# Mutations in a nanobody modelled against the immunity protein Imm1

A tryptophan on a strand near the N-terminus is the most distinctive residue of the site examined on Imm1, an immunity protein from *Amycolatopsis mediterranei*. The binder was a 114-residue nanobody (VHH), numbered sequentially along its chain, as was the target. All structures and mutational effects were computed, and none was measured in the laboratory.

Target sequence: MVALDIWYRQAGPDNTHPEGATTTVDTVDELNNFIDEVLDETEGYAVPPMIQVAVSGDYNAPVLDVGLGPEYGFIQCLSADGGWSLGDAKCTGHVTYDYMAHAREIPANAEIPLEQVRVAMEQFLTTGTKPKAISWQQPADA

Starting nanobody: QVQLVESGGGLVQAEGSLRLSCLVSGDSFIGSPVGWYRQAPGKQREFVARILNRFAIHYADSVRGRFTISKDNSKKTLYLQMGSLQPEDTAVYYCRLDASKAYWGQGTQVTVSS

Backbone model:
Amino acid sequence: MVALDIWYRQAGPDNTHPEGATTTVDTVDELNNFIDEVLDETEGYAVPPMIQVAVSGDYNAPVLDVGLGPEYGFIQCLSADGGWSLGDAKCTGHVTYDYMAHAREIPANAEIPLEQVRVAMEQFLTTGTKPKAISWQQPADA
Amino acid sequence: QVQLVESGGGLVQAEGSLRLSCLVSGDSFIGSPVGWYRQAPGKQREFVARILNRFAIHYADSVRGRFTISKDNSKKTLYLQMGSLQPEDTAVYYCRLDASKAYWGQGTQVTVSS
Repeated sequence: MVALDIWYRQAGPDNTHPEGATTTVDTVDELNNFIDEVLDETEGYAVPPMIQVAVSGDYNAPVLDVGLGPEYGFIQCLSADGGWSLGDAKCTGHVTYDYMAHAREIPANAEIPLEQVRVAMEQFLTTGTKPKAISWQQPADA
Repeated sequence: QVQLVESGGGLVQAEGSLRLSCLVSGDSFIGSPVGWYRQAPGKQREFVARILNRFAIHYADSVRGRFTISKDNSKKTLYLQMGSLQPEDTAVYYCRLDASKAYWGQGTQVTVSS
């Protein structure tokens, strides 16, 4: 079990910081409560939010970009051996997520059900390593 | 695709300073971990410094206090300010960005004479 540092636009009409303040979670309940708060704050948004997650104090661990839509999200593992989550391989094109007022275009086939995002994030909190509970795209290593 | 171009290397005397730049093309710069590595002749490439955001900066012990990493998101440029340079800092310095894989620049030579 590790602690996770999370960057996300903080709640409030006057939050203008492009990177937001660091939120640290170290329990599954804290992680899920944070995800629920993001989903509640962004309910009805045309463009769903993305958060960024790192292992607290471990700069050799992967960093995750995590999309949080009401039915679907995504994960991108940012590392030498990273990748996009793999959802419906038949989906084509791109979808847009919002990270701190910066548009992020992601492959449409990277979207996975939100519940799979939650399971992967619980595993990341437990292990501090690339989650194995979801499928990953293999663009270069078949 | 992501391309990285380093500049600012050169020949400098010991105790001197240099500033390296890395221009990053592509849409991933703002949210991606970016950093500097170096490779001296006959040695393996080694970590120098890495930045994710202003709250997440890490240095190798050998450069802490002498080097400062920073980035300018609007210019999509990563910097390394190098001070108090010593002959053992002589190396090719590489910029690296982590997305779904690691992206590397071609490197810039830094030579510190005594």

The starting design was the first baseline. Its CDR1 and CDR2 lay against target W7, Q52, Y59, V63 and L78, while CDR3 ran along target Q76 to W84. Mutations always refer to the binder.

## G31P

Predicted affinity fell sharply with G31P in CDR1. Proline kept the backbone hydrogen bond to target Q52, but binder R50 and A99 lost their bonds to the backbones of target Y59 and S79. Its rigid ring may have shifted the binder's fit.

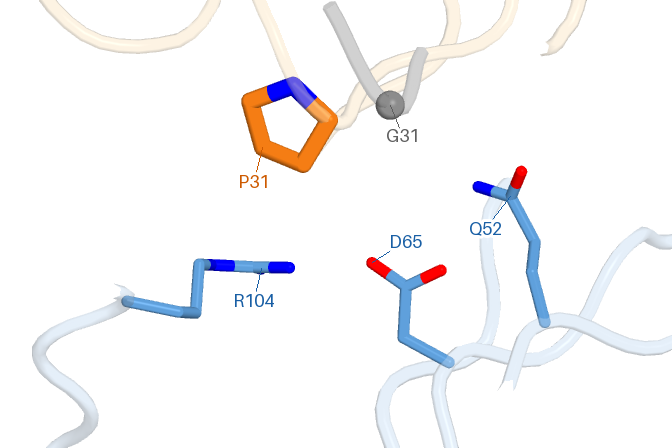
G31P near target Q52, D65 and R104, with the old side chain gray, the new one orange and target residues blue. Dashes in these pictures mark polar contacts in a single prediction; the description keeps to bonds found in a majority of the models.

## L52G+S100Y

The L52G+S100Y mutant ranked far worse and could not be placed reliably. In CDR2, L52 had rested against target W7, Q52 and V63, a surface glycine cannot cover. In CDR3, S100 had hydrogen-bonded to target Q76, W84 and G82, where tyrosine may be too large. Either change could have been responsible.

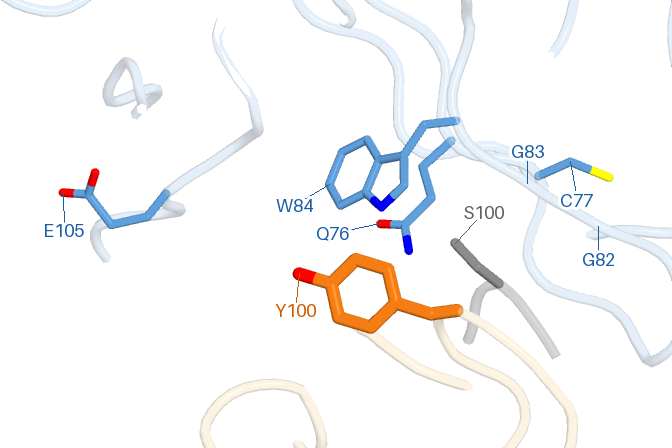
S100Y overlaid on the earlier pose, near target Q76, G82 and W84.

## G31L+L52R+N53D+R96L

G31L+L52R+N53D+R96L caused a large drop in predicted affinity, leaving the binding mode uncertain. It put charges at binder positions 52 and 53, both previously against target W7, added bulk beside target Q52, and removed an arginine that only grazed target A80. Charge on the indole face may have been costly, but no mutation was isolated.

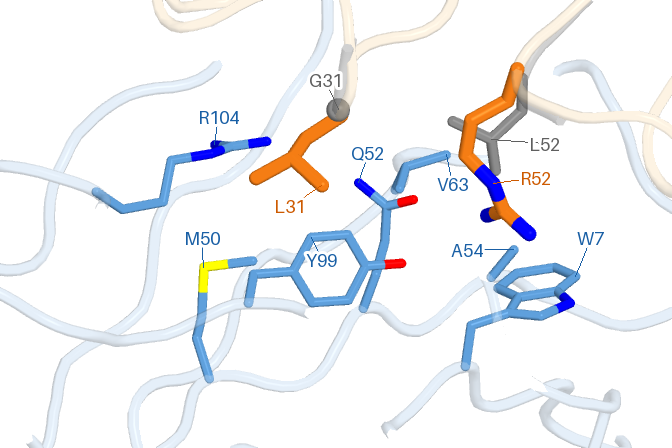
L52R and G31L overlaid on the earlier pose, near target W7, Q52 and V63.

## I30V+S32A+A99N+S100N

Predicted affinity rose with I30V+S32A+A99N+S100N, which became the baseline. Binder positions 30 and 32 made no consistent contact before or after, and N99 kept the main-chain bond to target S79. N100 retained bonds to target Q76 and G82, trading the one to W84 for contact with G83. A short amide appeared to suit this polar edge, although the gain could not be assigned to one mutation.

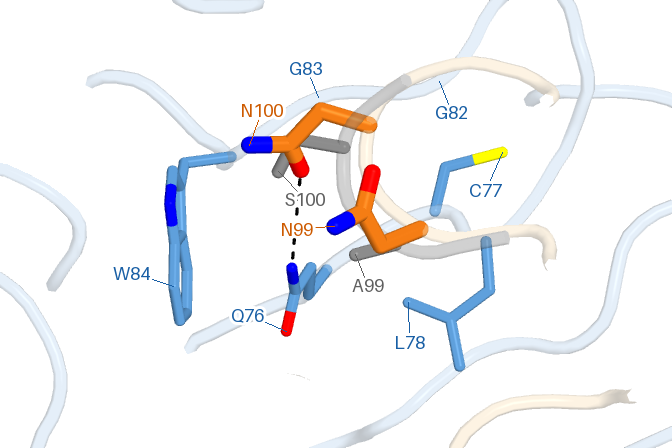
S100N and A99N near target Q76, G82, G83 and W84.

## N53S

N53S alone ranked far worse, with no dependable pose. In the new baseline, this CDR2 asparagine lay against target Q10. Serine has a shorter reach and no amide, but so modest a contact did not readily explain the size of the loss.

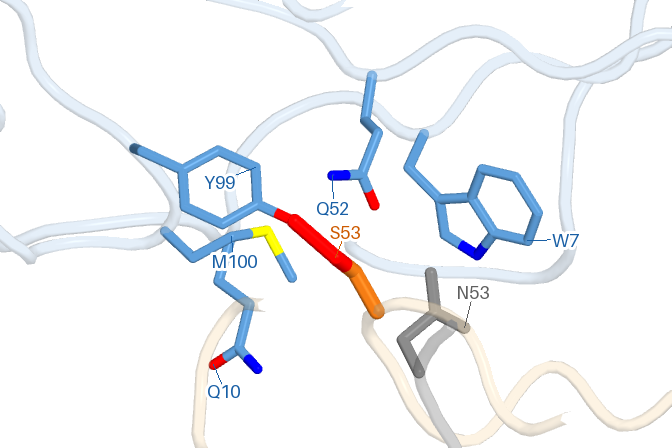
N53S near target W7, Q10 and Q52.

## R50L+N100V

With R50L+N100V, predicted affinity fell steeply and the nanobody docked differently. Binder position 50 moved from target Y59 to L78. V100 abandoned target Q76, G82 and G83 for H94, E105, I106 and P107. Losing polar side chains at both positions may have destabilized the original arrangement.

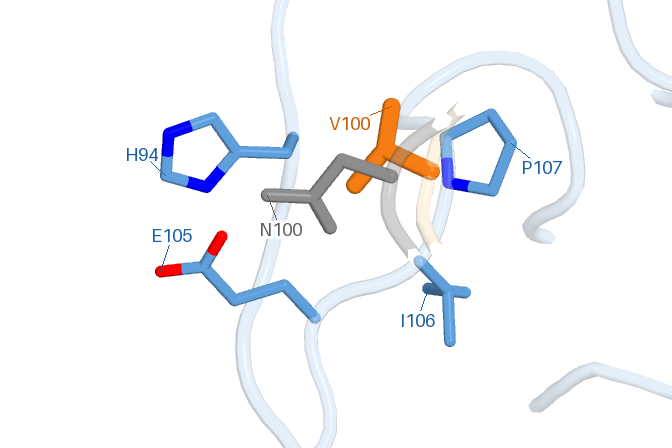
N100V near target H94, E105, I106 and P107, with the old binder overlaid on the new pose.

## L52Y

A far worse rank followed L52Y, and no credible complex emerged. Leucine had fitted against target W7, Q52 and V63. This single mutation suggested that the space could not accept a long, rigid phenol side chain.

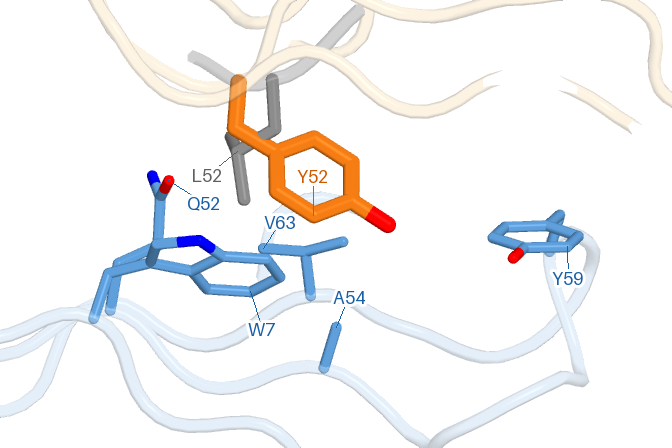
L52Y near target W7, Q52 and V63.

## F55S+N99Q

F55S+N99Q greatly lowered predicted affinity and left the pose unresolved. Serine removed the CDR2 ring that had leaned on target G20, while glutamine lengthened a residue bound to target S79 through its backbone. Lost ring packing was a plausible cause, though not tested separately.

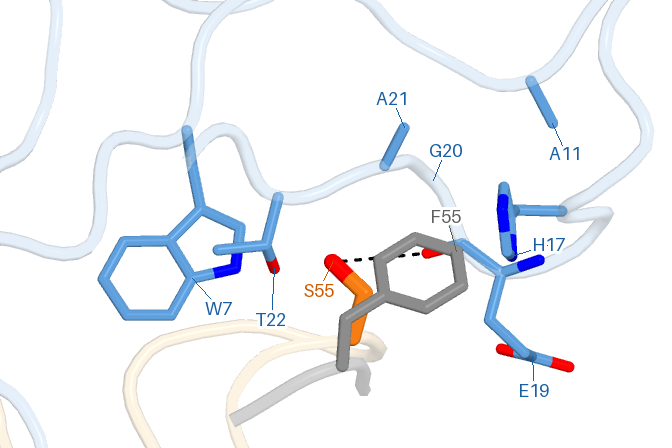
F55S near target W7, E19 and G20.

## G31E+L52F+A56I+N100Q

The G31E+L52F+A56I+N100Q mutant ranked far below the baseline and lacked a reliable pose. Every side chain grew: binder 31 beside target Q52, 52 and 56 against target W7, and 100 beside target Q76. Crowding at any of these places could account for the result.

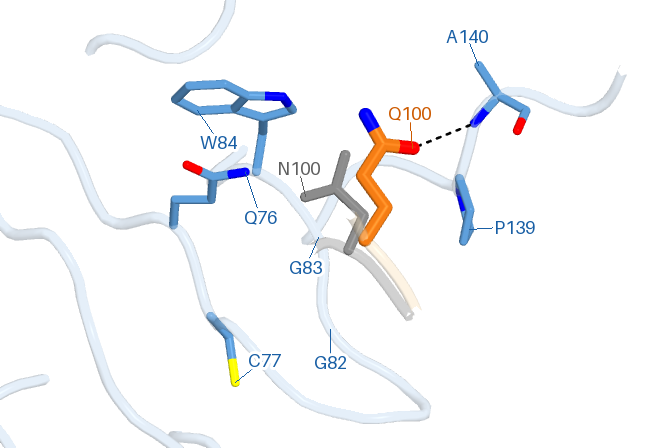
N100Q near target Q76, G82 and G83.

## L52M+R54N

Predicted affinity dropped far with L52M+R54N. Methionine still met target W7, Q52 and V63, and binder position 54 lost only a marginal contact with target A11. New hydrogen bonds formed elsewhere, but binder N99 lost its bond to target S79 and N100 left target G83. A loosened CDR3 may therefore have outweighed the gains.

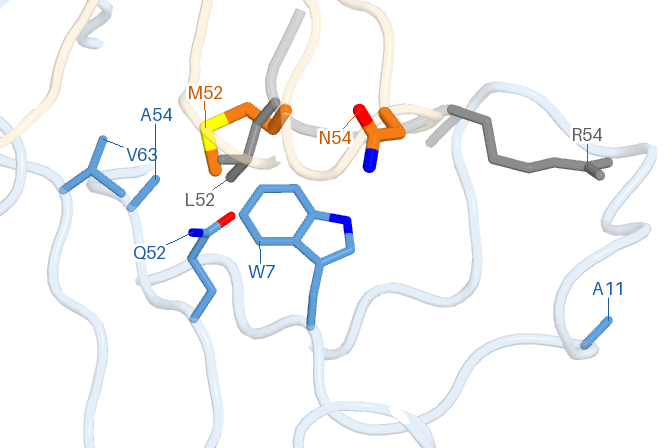
L52M and R54N near target W7, A11, Q52 and V63.

## L52Y+F55Y+H58T+N99W

L52Y+F55Y+H58T+N99W also ranked far worse, without a trustworthy pose. It enlarged binder residues facing target W7, G20 and S79, and removed the histidine lying against target Y59. Because L52Y alone had been similarly damaging, little could be learned about the other mutations.

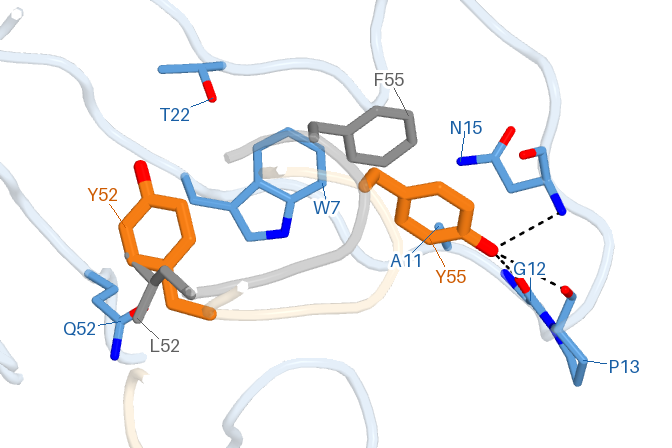
F55Y and L52Y near target W7, A11 and Q52.

## H58D

H58D, in CDR2, reduced predicted affinity severely. Aspartate still touched target Y59, but a carboxylate is probably a poorer partner for that ring than histidine. Despite new contacts elsewhere, the backbone bonds from binder G31 to target Q52 and binder N99 to target S79 disappeared.

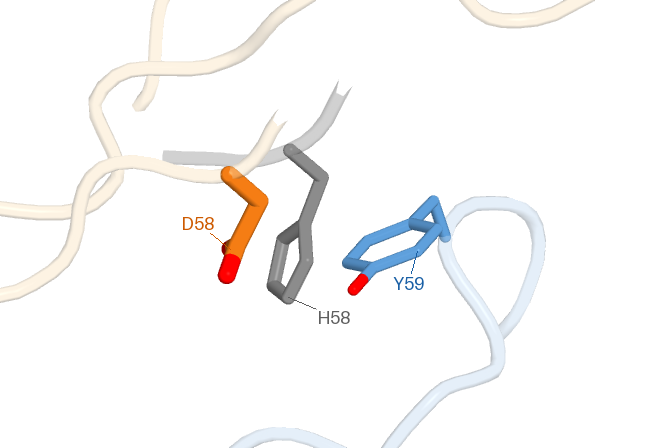
H58D beside target Y59.

## P33L+R50I+L52Y+F55L

The rank was far worse for P33L+R50I+L52Y+F55L, whose placement was uncertain. Binder P33 had covered target V63 and L78, R50 had met target Y59, and F55 had met target G20. The presence of L52Y again obscured any effect of the aliphatic replacements.

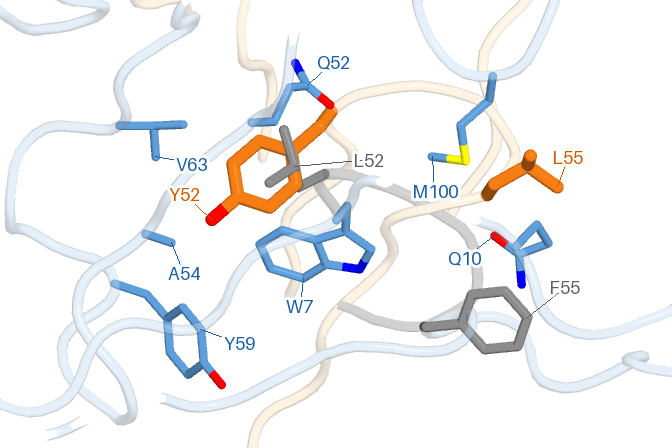
L52Y and F55L near target W7, Q52 and V63.

## P33S+F55Y

P33S+F55Y brought a large fall in predicted affinity and no convincing pose. Serine replaced the CDR1 proline on hydrophobic target V63 and L78, probably costing both packing and loop rigidity. Tyrosine added a hydroxyl to the binder ring near target G20. This mutant alone could not separate the two effects.

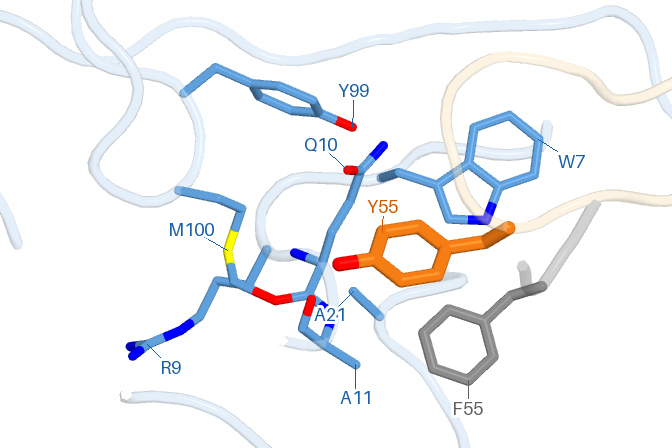
F55Y overlaid on the earlier pose, near target W7, Q10 and A11.

## L52I+F55Y

L52I+F55Y ranked better and became the baseline. I52 stayed on target W7 and V63 but no longer touched Q52, which now hydrogen-bonded to binder N53. Y55 kept the contact with target G20, reached Q10 and bonded to the backbone of A11. The mutations shared the credit, but tolerance of tyrosine here pointed to P33S as the likelier problem in the previous mutant.

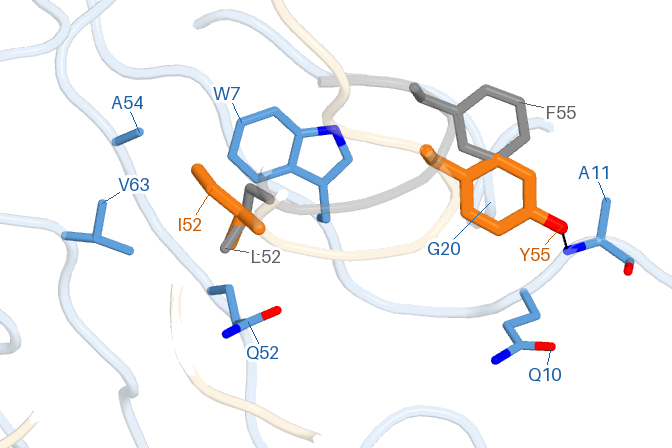
F55Y and L52I near target W7, Q10, A11, G20 and V63.

## A102R

A102R raised predicted affinity and was carried forward. Like alanine, the CDR3 arginine lay against target A80, but it also hydrogen-bonded to the backbone of target N60. Binder R96 gained bonds to target N60 and the Y59 backbone. A long hydrogen-bond donor apparently helped draw CDR3 onto this loop.

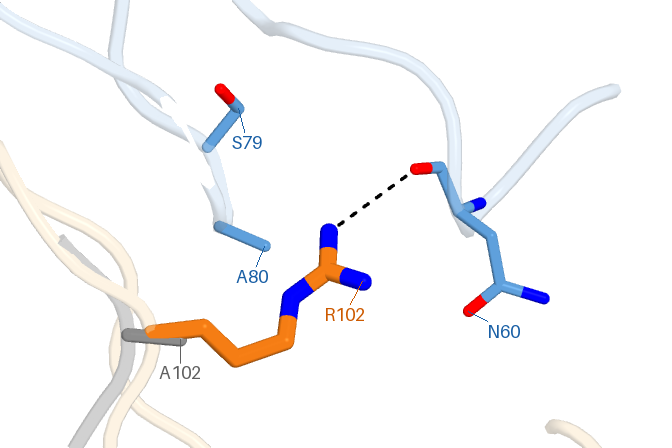
A102R near target N60, S79 and A80.

## The resulting design

The best design carried I30V+S32A+L52I+F55Y+A99N+S100N+A102R. It ranked far better than the start, with a confidently predicted interface. In this model, binder Y55 bonded through its backbone to target W7 and lay against E19 and G20, so its earlier bond to A11 may not be a fixed feature.

Final nanobody: QVQLVESGGGLVQAEGSLRLSCLVSGDSFVGAPVGWYRQAPGKQREFVARIINRYAIHYADSVRGRFTISKDNSKKTLYLQMGSLQPEDTAVYYCRLDNNKRYWGQGTQVTVSS

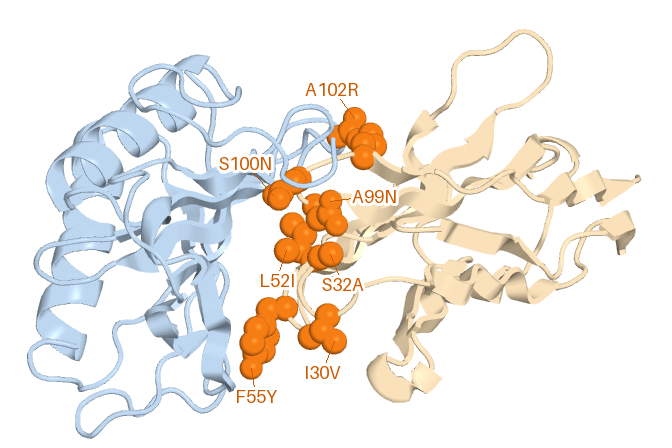
The final complex, with the target pale blue, the binder pale orange and side chains differing from the start as orange spheres.

## What the predictions favor at this site

The predictions favored compact hydrophobic side chains over target W7, V63 and L78: isoleucine or leucine at binder 52, proline at 33 and alanine at 56. They also favored G31 and N53 beside target Q52, and an aromatic ring at binder 55 against the G20 loop. Target Y59 was enclosed by binder F47, R50 and H58, while Y37, R96 and R102 supplied hydrogen bonds to the Y59–N60 loop. In CDR3, a short polar residue at 100 suited target Q76, and main-chain bonds joined binder 99 and 100 to target S79 and G82.

The clearest changes to avoid, each unfavorable alone, were G31P, L52Y, N53S and H58D. Replacing P33, or putting larger or nonpolar residues at binder 100, was disfavored only in combinations. Every mutant seen to lose the backbone bond to target S79 ranked far worse, even when it gained contacts elsewhere.